Side-chain replacements in a minibinder modelled against a bacterial DUF2750 domain-containing protein

The starting design was an 88-residue minibinder that laid its third strand along a largely helical face of a bacterial DUF2750 domain-containing protein, with loops and its first helix extending the contact. All structures and binding effects described here came from computation, not from measurement.

Target sequence: MPELRQEYLDILEKREWSVSSYTDDGRVEIEWYSPAGEDFIICVGVEKFPDEVLDYSDSFDVDEHIAMWIETKQNGTHGVPGARQIVHDAEEIEKELDELAFELQEAERKLWLTGITAPSAR

Starting binder sequence: RVIIEFLGPRRTKRGRFALVFRVRDEDDPDDSLERSLVAADEQLNDELRRQLAARLDQLAAAGEISEANVDRALAALDEAAEEARRRR

Backbone model:
Amino acid sequence: MPELRQEYLDILEKREWSVSSYTDDGRVEIEWYSPAGEDFIICVGVEKFPDEVLDYSDSFDVDEHIAMWIETKQNGTHGVPGARQIVHDAEEIEKELDELAFELQEAERKLWLTGITAPSAR
Amino acid sequence: RVIIEFLGPRRTKRGRFALVFRVRDEDDPDDSLERSLVAADEQLNDELRRQLAARLDQLAAAGEISEANVDRALAALDEAAEEARRRR
Repeated sequence: MPELRQEYLDILEKREWSVSSYTDDGRVEIEWYSPAGEDFIICVGVEKFPDEVLDYSDSFDVDEHIAMWIETKQNGTHGVPGARQIVHDAEEIEKELDELAFELQEAERKLWLTGITAPSAR
Repeated sequence: RVIIEFLGPRRTKRGRFALVFRVRDEDDPDDSLERSLVAADEQLNDELRRQLAARLDQLAAAGEISEANVDRALAALDEAAEEARRRR
């Protein structure tokens, strides 16, 4: 199974993302704890990881995330913060996704420009 | 040996500039991927252009990207850099 490049793992660690698992289909689950303590998880492909995260960030919808969190609260989740903090948390998640995506893209650009770029594995 | 095609420029959702390339194995056309070279407007400067041109020229000398694709990619960067300067 392919694993993430060390350059990407270093960025994840710096930004306090953890790798929770690799899947059999070549994807990776990464986890980030939001300011409200939400366990935010995304699952994206290992191959082209910076592009996968960028695509996820581009598709992230703050309003949709808020709606999903409110639904979870109605289903008995304890300790969920109030509405203002839920909105702030979703906005912080959006900001973190954008910043993570950009840092990963910068790392990929450096690999391209220094000649470390390799073709994808089959 | 890889073959690299320039697919064109794009903007990300947050407005960052990107050059998109397809990279494939010459002997296995099903083994390909797209890679984006992303930069913020303030990074669209002479140093980035110099680094990109040097790298693309190396790849062209190795036969991995056509001169036409090199010219198109650098032209796209130049256009984006000019647009960024006009906004500042």

The binder's K13, R14 and R16 faced an acidic part of the target that included D58, E94 and D98. On the third strand, R35 paired with target E108, while V38 lay against target F102 and Q105 and made a backbone hydrogen bond to target R109. The first helix reached target W112 and L113. Each variant was made from, and compared with, the best design so far, termed the parent sequence.

The interface after R16H, S36Y and L48F was predicted to be more stable, and all three replacements were kept. On the third strand, S36 had only grazed the target, whereas Y36 lay against target D51, L54 and D55 and hydrogen-bonded to both aspartates. In the first helix, F48 made fuller contact with target R109 and L113 than leucine had. On the second strand, H16 stayed against target F102 but lacked arginine's salt bridge to D98. The added aromatic surface probably helped, although the individual contributions were not separated.

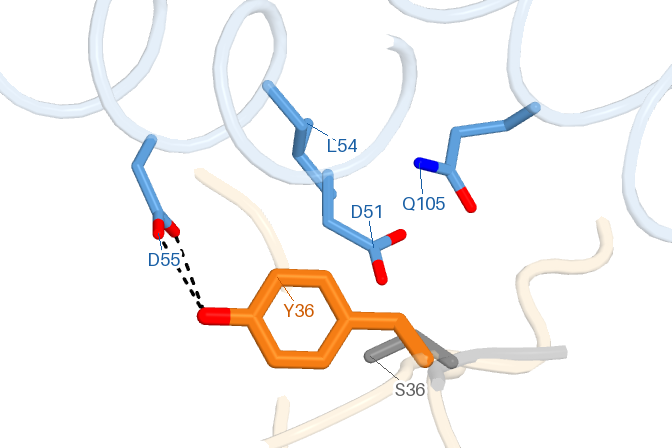
S36Y beside target D51, L54, D55 and Q105, with the old side chain gray, the new one orange and target residues blue. The close-ups each come from a single predicted structure, whose polar contacts are dashed; the discussion ignores those that don't recur across predictions.

The result for R10G with L52F was a sharp deterioration in predicted binding, and the parent sequence stood. Glycine removed the first strand's salt bridges to target D55 and D58, while F52 in the helix merely met target L113, as leucine had. Lost charge pairing and a more flexible strand were plausible causes, but a cost from F52 could not be excluded.

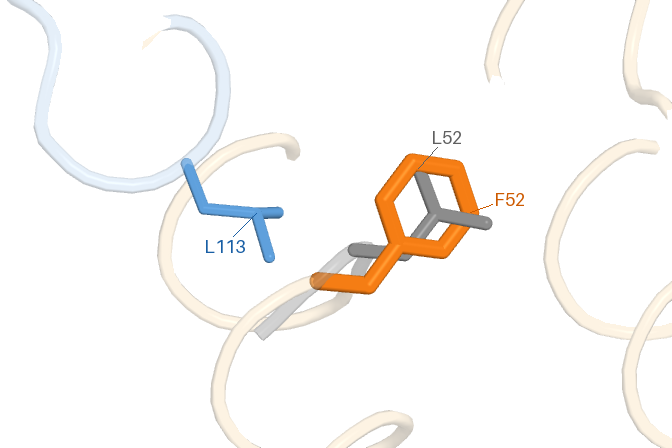
L52F beside target L113.

For the T12V, Q43R and Q51A variant, the model indicated far worse binding, and none was kept. The binder's loop residue Q43 had hydrogen-bonded to target E106 and R109; arginine paired with E106 but brought a like charge close to R109. A neutral amide may better suit such mixed charges. On the first strand, V12 largely withdrew from target L54, and neighbouring K13 lost hydrogen bonds to target D58 and F60. Binder position 51 remained peripheral.

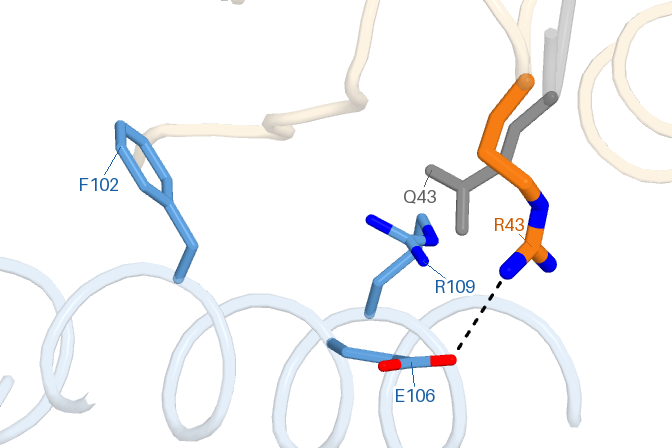
Q43R beside target F102, E106 and R109.

Introducing R14S into the parent sequence improved its predicted grip on the target, and serine was carried forward. This loop position exchanged a salt bridge with target D98 for a hydrogen bond to the same residue. A short polar side chain may have satisfied the carboxylate without the cost of ordering a long, flexible arginine.

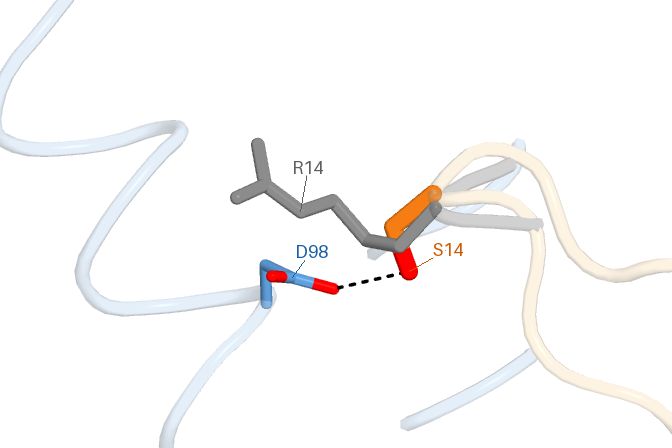
R14S beside target D98.

Together, V23L, Y36T and L59F rendered the binder far less adherent in the model and were discarded. T36 only skimmed the surface that tyrosine had covered and lost the hydrogen bond to target D55. On the second strand, L23 kept contact with target P119 but not S120, while helical F59 reached P119 as well as W112. Removal of the tyrosine seemed the likeliest cause, although it was not isolated here.

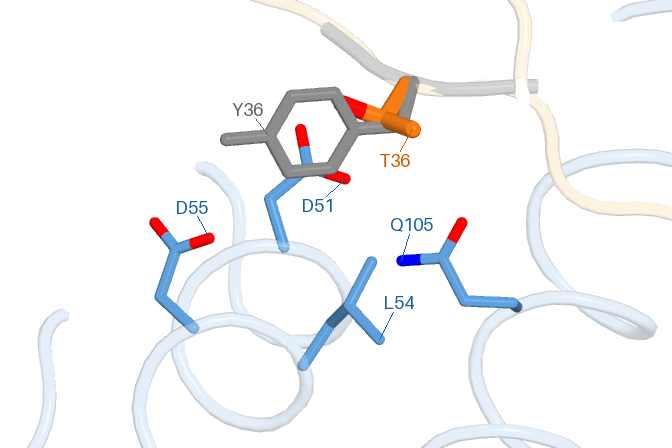
Y36T beside target D51, L54, D55 and Q105.

After K13Y and R55S, the interface was computed to be far less stable, so the parent sequence was retained. The binder's K13 had tied its loop to target D58, F60 and E94, and R55 had rested against target W112, L113 and G115, hydrogen-bonding to the W112 backbone. The variant could not be placed reliably on the target, leaving its contacts unknown. Disturbing two separate anchors at once may have been responsible.

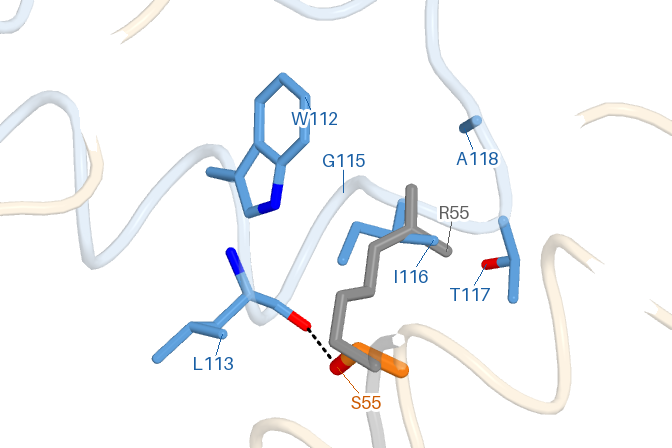
R55S beside target W112, L113 and G115 to A118.

With V23L, L37F and A40G, predicted binding deteriorated greatly, and the set was dropped. L23 preserved valine's contacts with target P119 and S120, and F37 on the third strand added target L113 to R109 and W112. In the following loop, G40 nearly lost contact with target F102. The missing methyl group, a looser loop or a poor fit of the larger side chains could each have contributed.

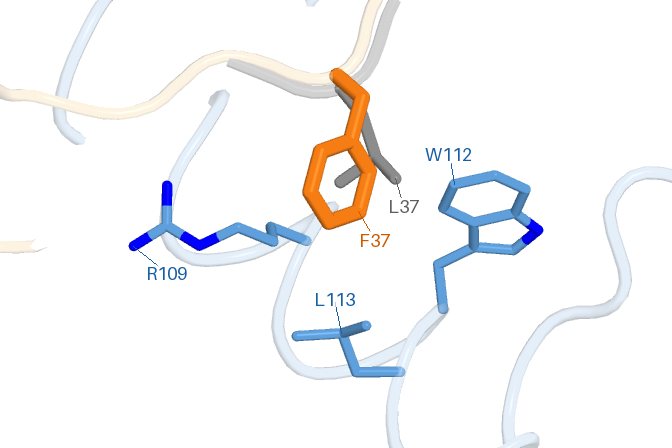
L37F beside target R109, W112 and L113.

The Y36I variant was predicted to bind worse and was not adopted. Isoleucine made only glancing contacts, giving up tyrosine's fit against target D51, L54 and D55 and its hydrogen bond to D55. The adjacent binder residue R35 also lost its salt bridge to target D51. This single replacement suggested that hydrophobicity could not substitute for the reach and hydroxyl group of tyrosine.

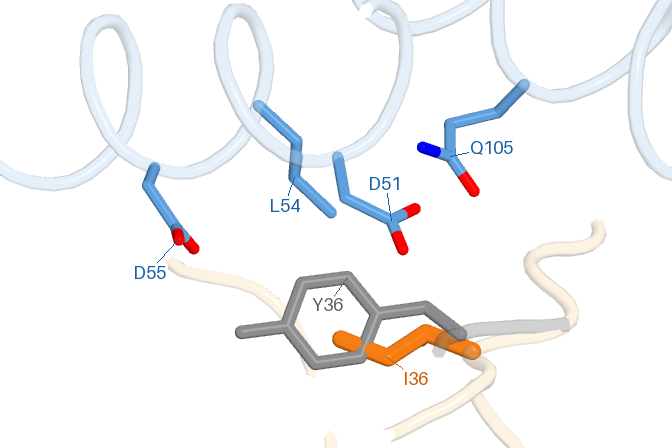
Y36I beside target D51, L54, D55 and Q105.

Grafting T12R, D25V and Y36R onto the parent sequence greatly loosened its modelled grip, and all were set aside. R12 formed a salt bridge to target D58, and R36 paired with target D51 and D55. However, R36 no longer covered target L54, and the binder's R10 and K13 lost bonds to D58. Position 25 had no persistent contact in either form. The new charge pairs may thus have displaced more useful interactions.

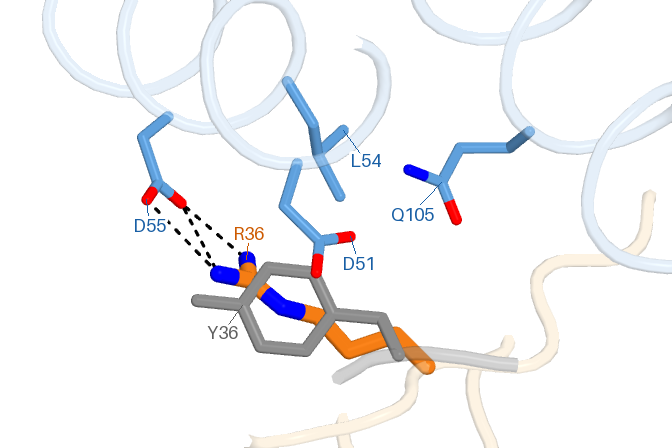
Y36R beside target D51, L54, D55 and Q105.

The replacement A39F made the binder more adherent in the prediction and entered the parent sequence. At the end of the third strand, alanine had scarcely reached target F102 and R109, whereas phenylalanine settled against R109. Aromatic rings can lie favourably along an arginine side chain, which plausibly explained the gain. The binder's L33 also acquired a contact with target E47.

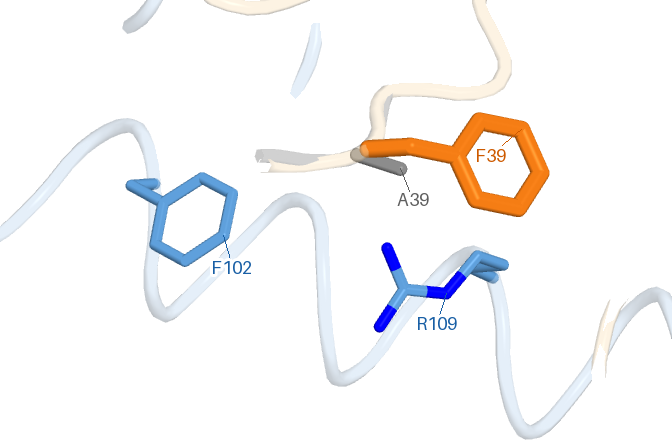
A39F beside target F102 and R109.

The interface after L33F and L37F was expected to be less stable, and neither third-strand replacement was kept. F33 met target K48, S120 and R122 instead of E47 and A121, while F37 retained target W112 but lost R109. Despite new contacts near the target's C terminus, the binder's R10 and Y36 each lost an interaction with target D55, suggesting that the larger rings had shifted the binder's seating.

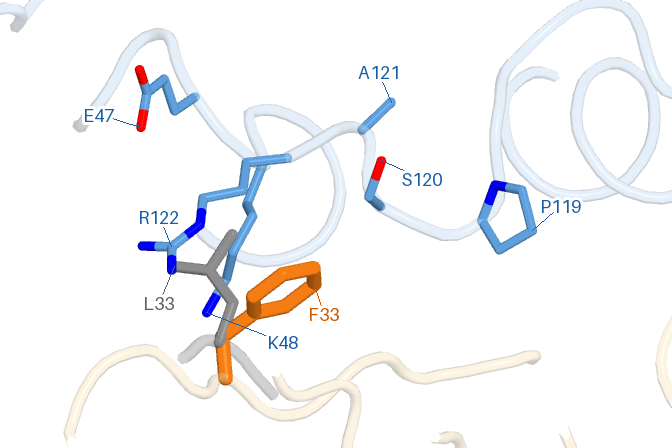
L33F beside target E47, K48 and P119 to R122.

The outcome of L37K with L59M was a large decline in computed binding, leaving the parent sequence unchanged. K37 gained a salt bridge to target E108 but lost leucine's contact with R109, and M59 in the helix met target P119 instead of W112. Interactions with target D55 again thinned. Lysine may have been poorly suited to a site beside R109, although its effect was not separable from that of methionine.

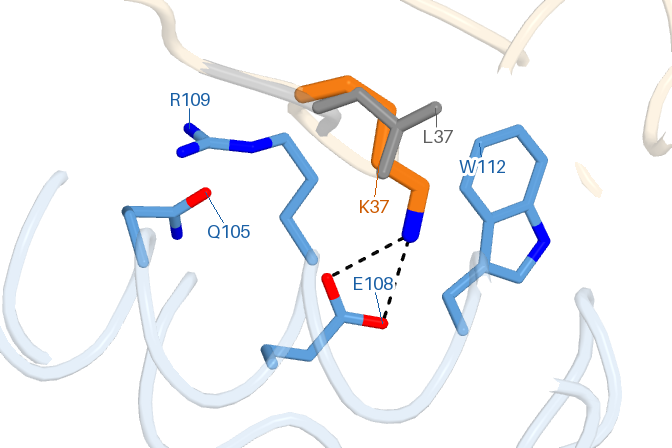
L37K beside target Q105, E108, R109 and W112.

For the L33V and R55F variant, better binding was predicted, and both replacements were carried forward. In the helix, F55 gave up arginine's hydrogen bond to the target W112 backbone and its contact with G115, but lay among W112, L113 and P119, a nonpolar group suited to an aromatic ring. The smaller V33 kept target A121 and exchanged E47 for K48. Either replacement, or both, could have produced the gain.

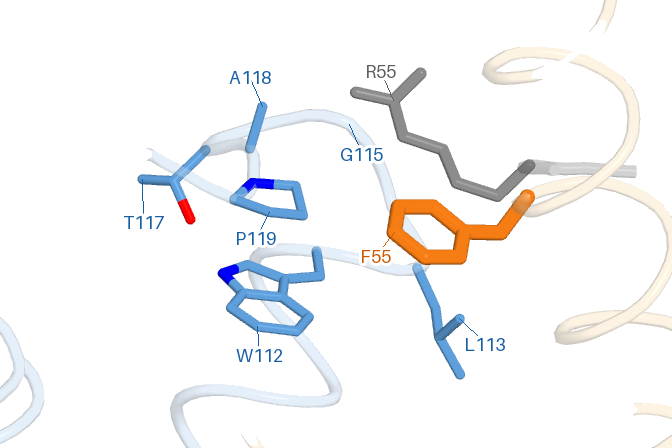
R55F beside target W112, L113, G115 and T117 to P119.

Placing R35F in the parent sequence severely weakened its predicted hold, and arginine was retained. From the third strand, R35 had formed salt bridges to target D51 and E108, hydrogen-bonded to the S120 backbone and rested against K48 and W112. Phenylalanine offered only nonpolar contact with target W112 and P119, which apparently could not replace that polar network.

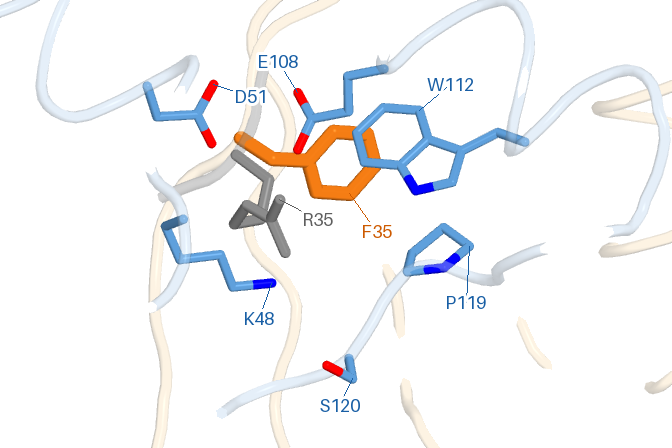
R35F beside target K48, D51, E108, W112, P119 and S120.

In the model, A40I left the binder much less adherent, and it was rejected. Both side chains contacted target F102 from the loop after the third strand, although the binder's S14 lost some contact with target D98. The contacts did not explain so large an effect; crowding by the branched side chain was one possibility.

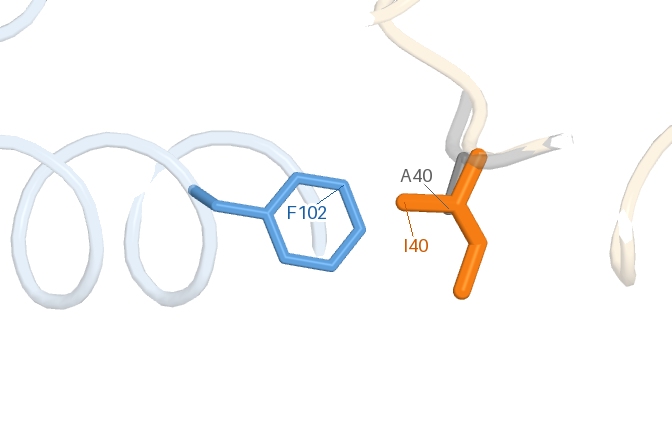
A40I beside target F102.

The interface after Y36T alone was predicted to be far less stable, and tyrosine stayed. T36 touched target L54 and made a backbone hydrogen bond to D51, but it no longer covered D51 and D55 or hydrogen-bonded to D55. Like isoleucine, threonine appeared too short to span this patch.

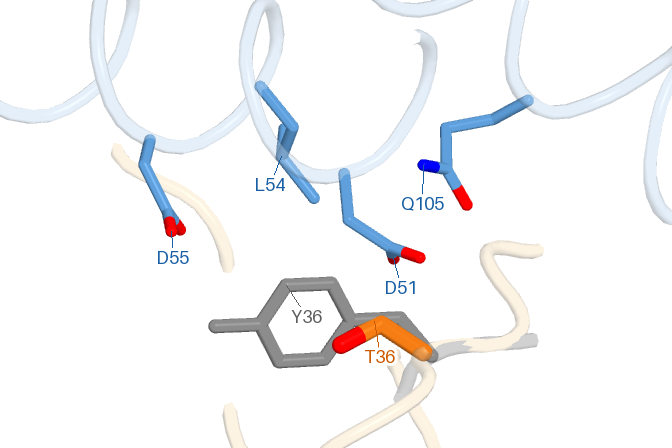
Y36T beside target D51, L54, D55 and Q105.

The best design overall carried R14S, R16H, L33V, S36Y, A39F, L48F and R55F. It was predicted to bind far better than the starting design, and its interface was modelled with confidence.

Final binder sequence: RVIIEFLGPRRTKSGHFALVFRVRDEDDPDDSVERYLVFADEQLNDEFRRQLAAFLDQLAAAGEISEANVDRALAALDEAAEEARRRR

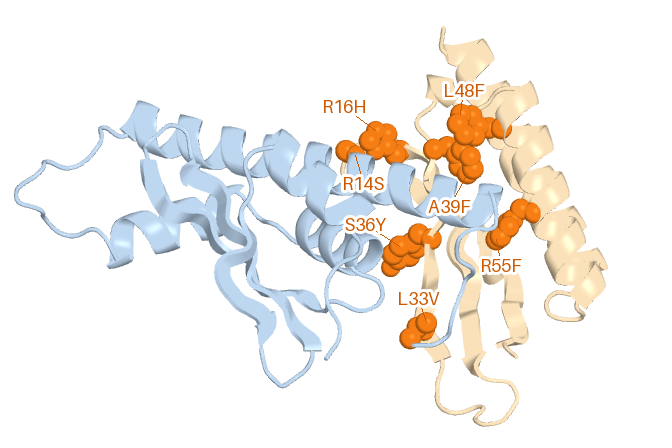
The final complex, with the target pale blue, the binder pale orange and side chains that differ from the start as orange spheres.

The predictions favoured an interface carried by the binder's third strand. Single replacements gave the clearest support to arginine at 35, bridging target D51 and E108; tyrosine at 36, spanning target D51, L54 and D55; and phenylalanine at 39, against target R109. At two loop positions they favoured small residues, with serine at 14 beside target D98 and alanine at 40 against target F102.

Evidence from combined replacements was less direct, but was consistent with keeping the binder's R10 and K13 near the acidic patch, leucine at 37, neutral glutamine at 43, and phenylalanines at 48 and 55 against target R109 and the W112, L113 and P119 cluster, respectively. The predictions disfavoured short branched residues at 36, a nonpolar ring at 35 and added bulk at 40, and new salt bridges did not rescue variants that gave up established contacts.